# Designing a minibinder against FlgN

A phenylalanine, flanked by leucines on a helix, marks one end of the binding site on FlgN from Eubacteriales. The rest of this mostly helical site mixes aliphatic and charged side chains. The binder has 69 residues and meets it with two helices.

Target sequence: MDNQNGTTDLLEEFAASIEQLAHTIEGIARLEEEKAETASLGYHDRMDGILKREQVYILKLRGLEQKRLRLAEAMGWKGLTFRQILSQSTPEQAGRLSPLFTGLDSQIKHLREVKDTAERMIQVRLREFNMILSNTTGGGCDENGVPVKGPSSFFHDRYV

Starting design: DEDEDEDEDDARFRRFLERFLAIYRRAEAAYERERELRGDDDDDATLLFRFIIRLQGLLKKLLAERRAR

This is the structural model for those sequences.
Amino acid sequence: MDNQNGTTDLLEEFAASIEQLAHTIEGIARLEEEKAETASLGYHDRMDGILKREQVYILKLRGLEQKRLRLAEAMGWKGLTFRQILSQSTPEQAGRLSPLFTGLDSQIKHLREVKDTAERMIQVRLREFNMILSNTTGGGCDENGVPVKGPSSFFHDRYV
Amino acid sequence: DEDEDEDEDDARFRRFLERFLAIYRRAEAAYERERELRGDDDDDATLLFRFIIRLQGLLKKLLAERRAR
């Protein structure tokens, strides 16, 4: 068997696993957006479907992660970070992998941003509910017929 | 005919959002704790995968509790 083909095949399989991870993370980011939107609108039945679709992505991700780790070990990179792999790579290997690692890092950063945005979206929705309930049930603090704004979020920052 | 409880639907939806946010924050706290323990050298992809898996597990539990009611 060809020794050169074995090493080149392993590098290309590893590179492919990085590309597939980035693509899978992009799909998960879309599902995170759908979860937050669906929760904000109260569509509980759709949430089950989103979680089922996410499970497919999670299983794919696990398989890709296992494949990546096995290929990294076969290349002599067991336990190394992407930065460490590049520092030990030949110029040809680094030229192939560096843009792929950058692409994966970009998708990871995007998923983190989507995660943070999803949390903020739900917080805003709950504040809207709390403001409506405060206005209908307790009807603002009616001190002397003066209209009262929402009790906390704006005002407490000012008076310290 | 008899159709009344928009207040009850609103209250149920508000409680769902409160629990969804609590679940989200619980998964987030675990993610941030692991990030601090592992430092900046760590593979963020692995940590994010664990966040997603935790969030999904907690949400499945929440939805199962709603059905049992």

All structures and outcomes here come from computation, and none is an experimental measurement. Names such as F129 always refer to the target, while binder residues are given by position. Each trial is built on and compared with the current lead, initially the starting design.

## Trial 1: F to E at position 13, F to H at position 16

On the first helix, position 13 rests against S40, L41, G42 and F129, and position 16 against A39 and H44. As far as predicted binding goes, the pair is strongly detrimental and is dropped. The glutamate hydrogen-bonds to H44 and still touches F129, while the histidine keeps only H44. Polar groups probably cover this patch less well than two phenyl rings.

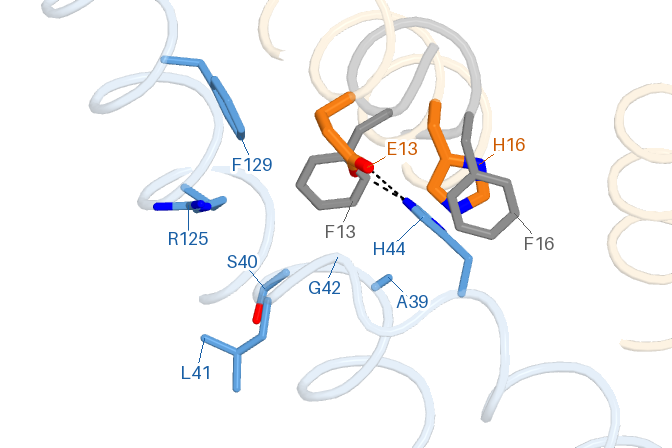
F to E at position 13 and F to H at position 16 near A39, H44 and F129, with old side chains gray, new ones orange and target residues blue. Here and below, any dashes link polar atoms that lie close in one sampled model; a bond that most other predictions lack is treated as absent in the text.

## Trial 2: F to M at position 20, L to F at position 59

Position 20 contacts A39 and I122, and position 59, on the second helix, contacts L51. With these mutations, modelled affinity rises, and the design becomes the current lead. The methionine touches M47 and I122, and the phenylalanine stays on L51. The binder shifts, bringing position 16 onto M47 and L51. Better nonpolar packing there may explain the gain, though neither mutation is tested alone.

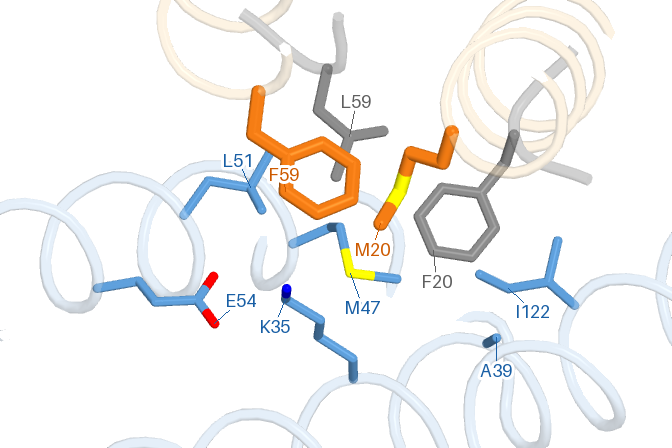
F to M at position 20 and L to F at position 59, with M47, L51 and I122.

## Trial 3: F to Y at position 13, F to I at position 49

Position 13 now lies against G42, H44 and F129. Position 49, on the second helix, reaches L21, I25, L61, E65, L104 and I108. The model says the pair likely enhances binding, so both mutations carry forward. The tyrosine adds Y43, R125 and a hydrogen bond to the T38 backbone, while the isoleucine keeps only E65 and I108. A ring with a polar tip plausibly suits the edge of the target loop, but the credit is shared.

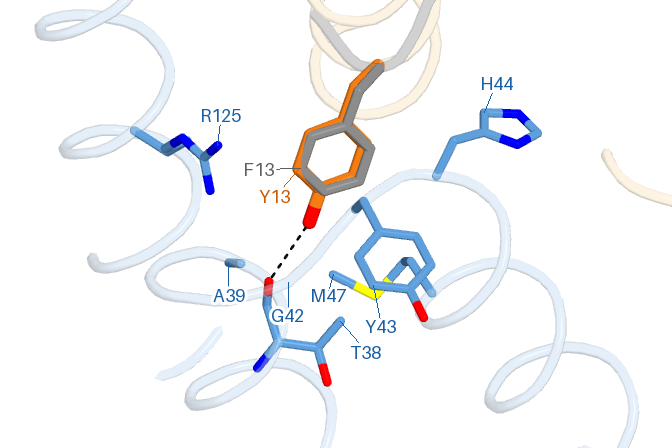
F to Y at position 13, with T38, Y43, H44 and R125.

## Trial 4: R to E at position 25, Q to G at position 56

The arginine grazes E119 and Q123. The glutamine touches I28 and I58 and hydrogen-bonds to E54. The predicted outcome is essentially unchanged affinity, and the current lead stays. The glutamate hardly reaches E119, and the glycine backbone bonds to Q55, suggesting that neither original side chain is essential.

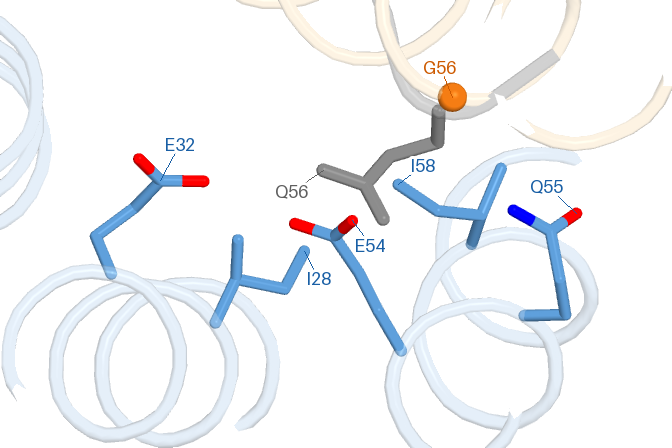
Q to G at position 56, with I28, E54, Q55 and I58.

## Trial 5: Y to L at position 13, L to I at position 17, T to Q at position 46

The tyrosine spans the loop and F129, position 17 contacts I122, R125 and L126, and position 46 hydrogen-bonds to R68. For computed binding, the combination is very harmful and is discarded. The leucine loses T38, Y43 and R125, the isoleucine trades I122 for F129, and the glutamine loses the R68 bond. Removing the ring is a plausible cause, though all three may contribute.

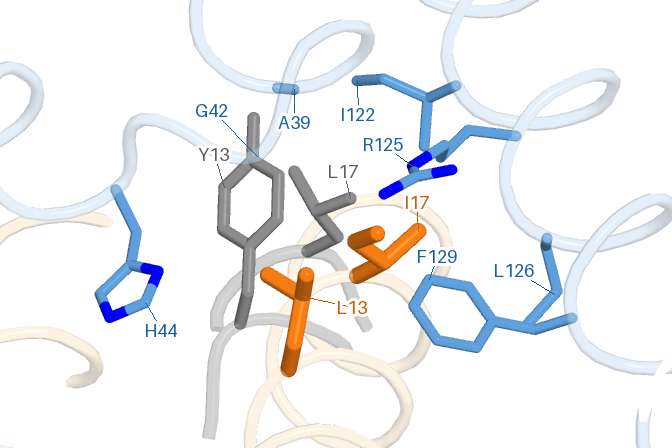
Y to L at position 13 and L to I at position 17, with H44, I122, R125 and F129.

## Trial 6: R to D at position 12, L to W at position 21

Position 12 leans on H44, and position 21 on E119 and Q123. When these mutations go in, predicted affinity holds, and they are not kept. The aspartate only brushes H44 and the tryptophan retains Q123, so both positions seem to be at a tolerant margin.

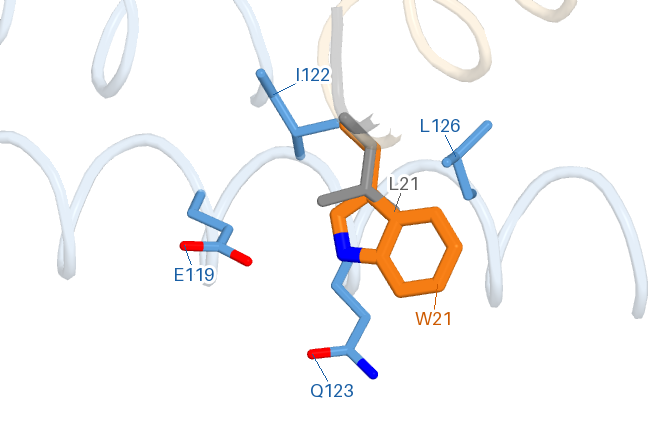
L to W at position 21, with E119 and Q123.

## Trial 7: E to S at position 28, D to S at position 41

The glutamate forms salt bridges with R112 and K115, and the aspartate, in the binder's loop, grazes T81. According to the model, the pair likely weakens binding sharply, so the current lead stays. Neither serine makes a firm contact, and the binder shifts, costing position 13 its T38 bond. The missing salt bridges are the likelier cause, since position 41 has little contact to lose.

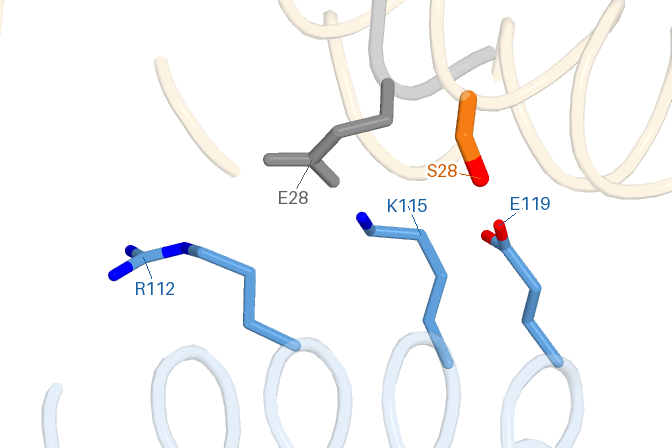
E to S at position 28, with R112 and K115.

## Trial 8: R to Q at position 14, D to H at position 41

The arginine lies along L126, F129 and L133, and the aspartate is just within reach of T81. The prediction is for little change in affinity, and neither mutation is retained. The glutamine keeps F129 and hydrogen-bonds to N130, perhaps offsetting lost packing. The histidine only skims G79 and T81, which further implicates position 28 in trial 7.

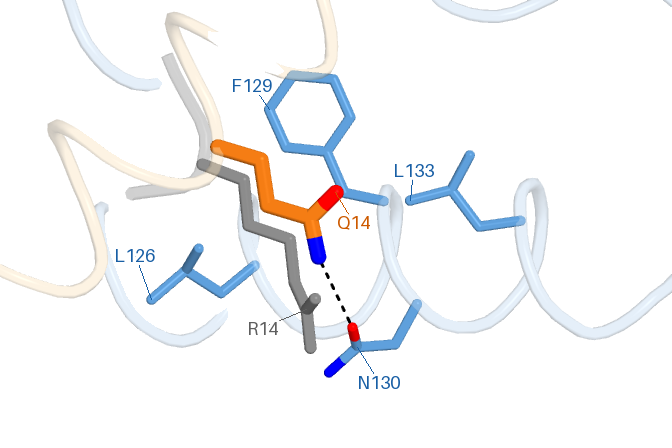
R to Q at position 14, with L126, F129, N130 and L133.

## Trial 9: Y to W at position 13, F to W at position 51

The tyrosine bonds to T38 and packs between the loop and F129, while position 51 touches K115. In terms of predicted binding, the pair is neutral and is set aside. Tryptophan at position 13 covers A39, G42, H44 and F129 without the T38 bond, hinting that an aromatic face matters more than that bond. At position 51, the larger ring adds L111 and R112.

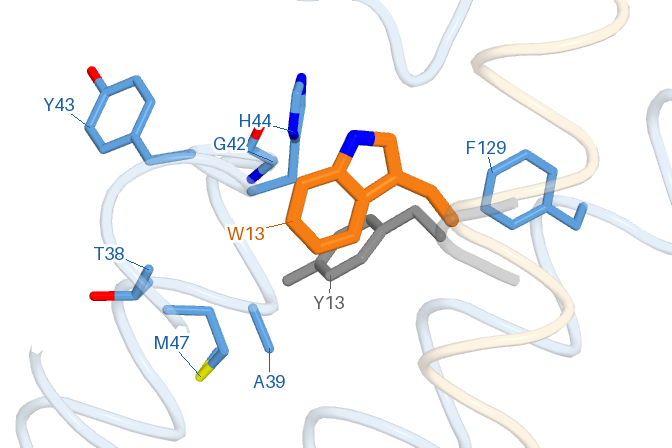
Y to W at position 13, with A39, G42, H44 and F129.

## Trial 10: I to L at position 52, Q to G at position 56, R to V at position 66

Along the second helix, position 52 contacts I25, L61 and L111, position 56 contacts I28, E54 and I58, and position 66 hydrogen-bonds to H44. With all three mutations, computed affinity rises, giving a new current lead. The leucine swaps I25 for I28, the glycine backbone bonds to Q55, and the valine hardly touches H44. Elsewhere, the tyrosine at position 24 gains a hydrogen bond to K35. The glycine brings no gain in trial 4, so it may help only with these partners, perhaps by making room for the leucine, if it helps at all.

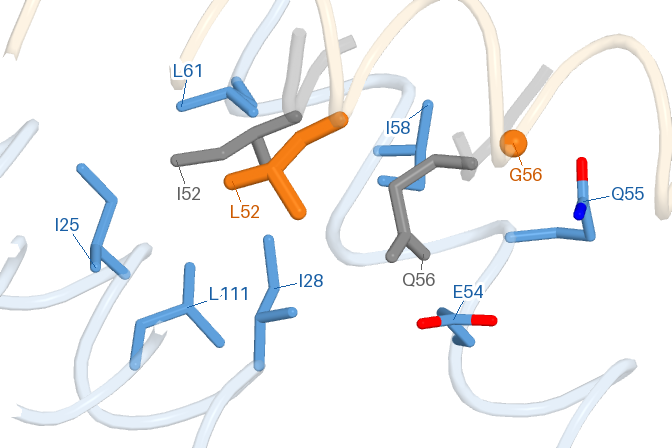
I to L at position 52 and Q to G at position 56, with I28, Q55, L61 and L111.

## Trial 11: D to S at position 1, K to A at position 60

The terminal aspartate has no stable contact, and the lysine rests on Q55. The model suggests no real effect on binding, and the current lead stands. The serine is also free of the target and the alanine scarcely reaches Q55, so the lysine's contact appears dispensable.

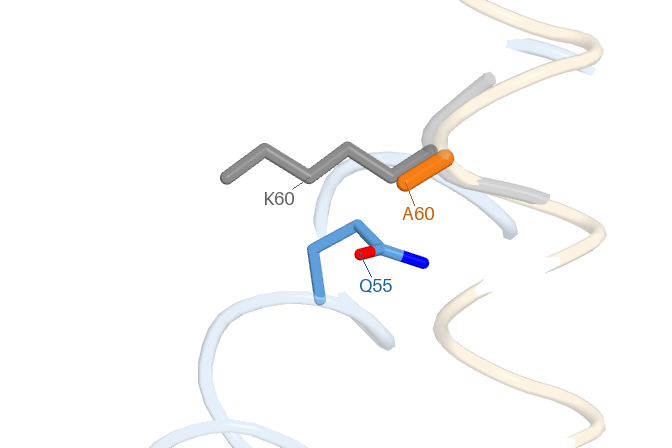
K to A at position 60, with Q55.

## Trial 12: D to Y at position 10, F to Y at position 16, E to P at position 28

Position 10 touches F129, position 16 sits against H44, M47, D48 and L51, and position 28 pairs with K115. The predicted result is a large loss of affinity, and the mutations are dropped. Position 10 keeps F129, and position 16 exchanges H44 for a hydrogen bond to D48. The proline removes the salt bridge and may distort the helix. This echoes trial 7, though the tyrosines could share the blame.

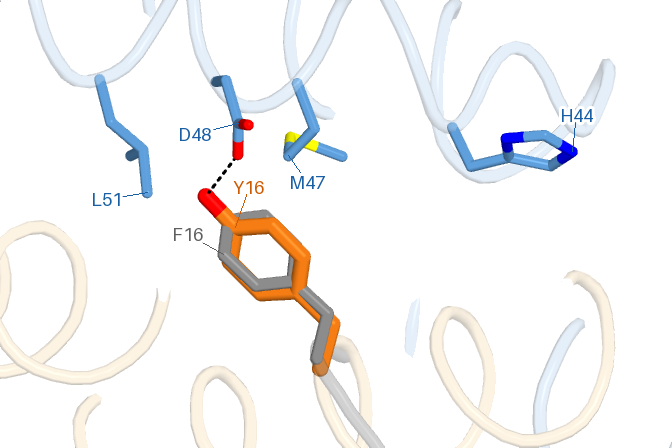
F to Y at position 16, with H44, M47, D48 and L51.

## Trial 13: D to G at position 5, D to E at position 9, R to E at position 67

None of these residues, near the binder's two ends, has a lasting target contact. For modelled binding, the set is neutral and is not adopted. The glycine grazes T136 and both glutamates stay clear of the target, which probably explains why even a charge reversal is tolerated.

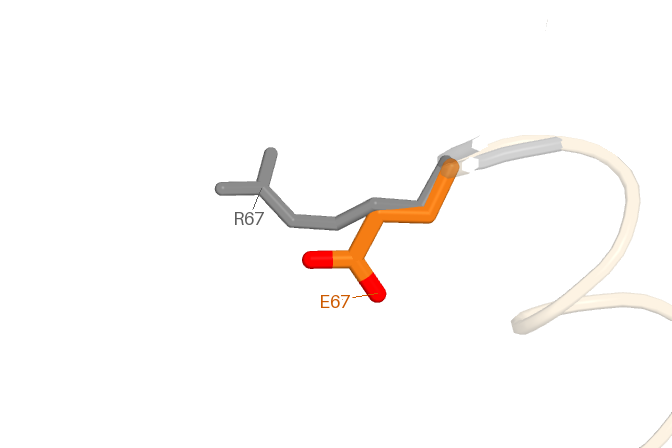
R to E at position 67, with no target residue close enough to draw.

## Trial 14: D to I at position 10, Y to E at position 24

The aspartate touches F129. The tyrosine hydrogen-bonds to E32 and K35 and lies against K115, E119 and I122. When both are replaced, predicted affinity falls steeply, so the current lead stays. The isoleucine adds L133. The glutamate forms salt bridges with K35 and K115, but loses the ring's packing and sits near the like-charged E32. Those costs probably outweigh the new charge pairs.

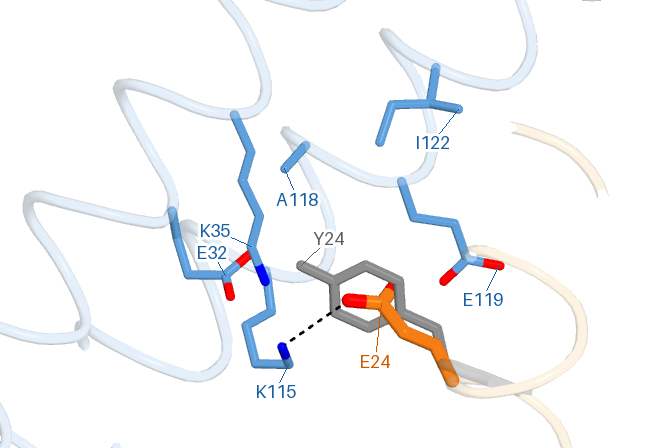
Y to E at position 24, with E32, K35, K115 and I122.

## Trial 15: L to E at position 37, I to L at position 53

Position 37 has no steady contact, and position 53 touches R62. The model indicates that binding likely stays the same, and neither mutation carries forward. The glutamate remains off the interface, while the leucine keeps R62 and adds L61, apparently an equivalent nonpolar fit.

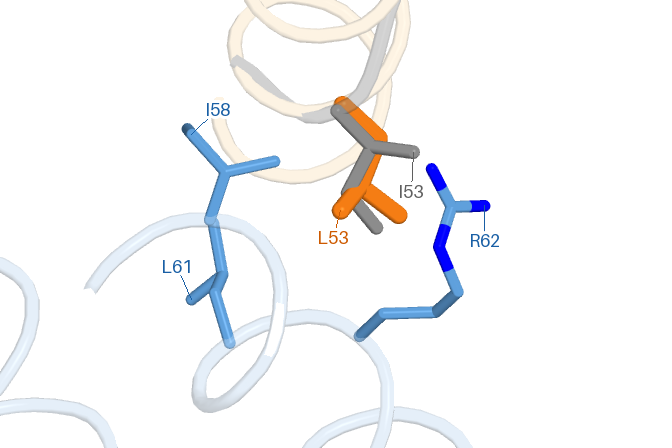
I to L at position 53, with L61 and R62.

## Trial 16: D to P at position 10, L to I at position 63

The aspartate contacts F129, and the leucine contacts D48, L51 and K52. Affinity is predicted to be about the same, leaving the current lead in place. The proline only brushes F129 and F154, and the isoleucine keeps L51 and K52. Position 10 seems permissive, which points toward the other mutations in trials 12 and 14.

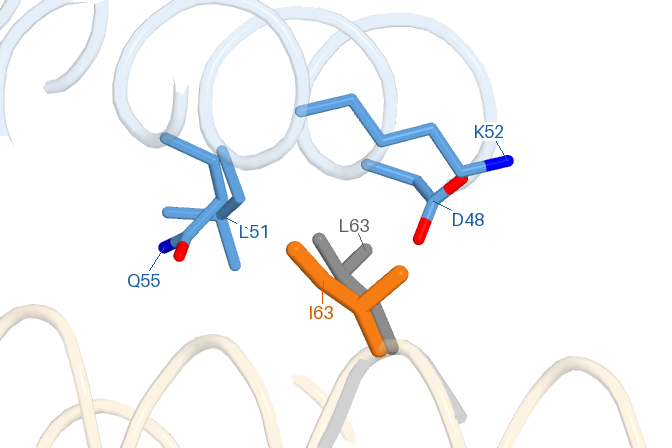
L to I at position 63, with D48, L51 and K52.

## Trial 17: F to W at position 16, D to S at position 43

The phenylalanine touches H44, M47, D48 and L51. The aspartate, in the binder's loop, contacts T81 and F82 and hydrogen-bonds to the F82 backbone. For predicted binding, the pair is highly detrimental and is discarded. The tryptophan keeps only M47 and L51, and the serine merely grazes T81. An oversized ring, a lost loop anchor or both could be responsible.

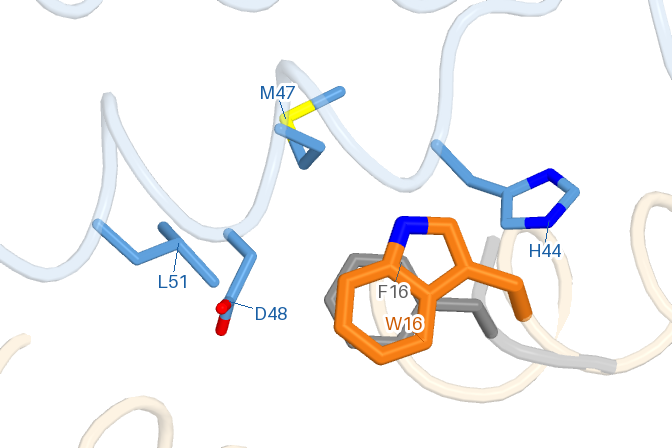
F to W at position 16, with H44, M47, D48 and L51.

## Trial 18: L to V at position 48, I to L at position 49

Position 48 contacts I108 and L111, and position 49 now contacts L21, I25, L61 and E65. With these swaps, computed affinity holds, and the current lead is kept. The valine touches I108 and R112, and the leucine retains L21, I25 and L61. This nonpolar stretch seems to accept several aliphatic shapes.

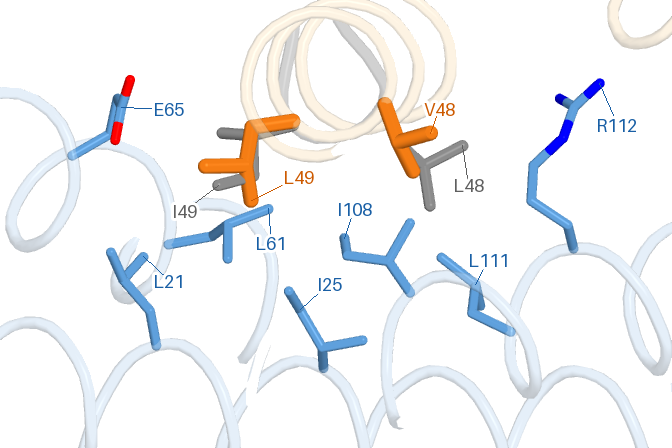
L to V at position 48 and I to L at position 49, with L21, I25, L61 and I108.

## The final design

The best design comes from trial 10 and includes the mutations of trials 2 and 3. It is predicted to bind far better than the starting design, with a confidently modelled interface.

Final sequence: DEDEDEDEDDARYRRFLERMLAIYRRAEAAYERERELRGDDDDDATLLIRFLIRLGGLFKKLLAEVRAR

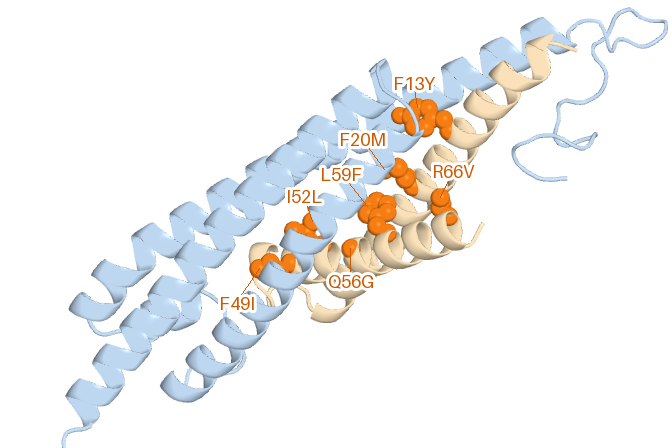
The whole final complex, with the target pale blue, the binder pale orange and side chains that differ from the start as orange spheres.

## What FlgN wants from a binder

Because mutations are tested in groups, preferences at single positions are inferences. On the first helix, the predictions favor an aromatic ring at position 13, tyrosine or tryptophan, between the G42 to H44 stretch and F129. They favor phenylalanine at position 16 and methionine at position 20, both against M47 and L51. Position 24 suits tyrosine, which packs while bonding to E32 and K35, and position 28 suits glutamate facing K115.

On the second helix, they favor aliphatic side chains at positions 48, 49 and 52 against I25, I28, L61, I108 and L111. Glycine at position 56, phenylalanine at 59 and valine at 66 also belong to improved designs. Aspartate at position 43 appears worth keeping for its bond to the F82 backbone.

The predictions argue against non-aromatic residues at positions 13 and 24, against histidine, tyrosine or tryptophan at position 16, and against removing the charge at position 28, since each appears only in designs that fare much worse. The tested changes at the binder's N terminus and at positions 12, 14, 21, 25, 37, 60 and 67 make little predicted difference.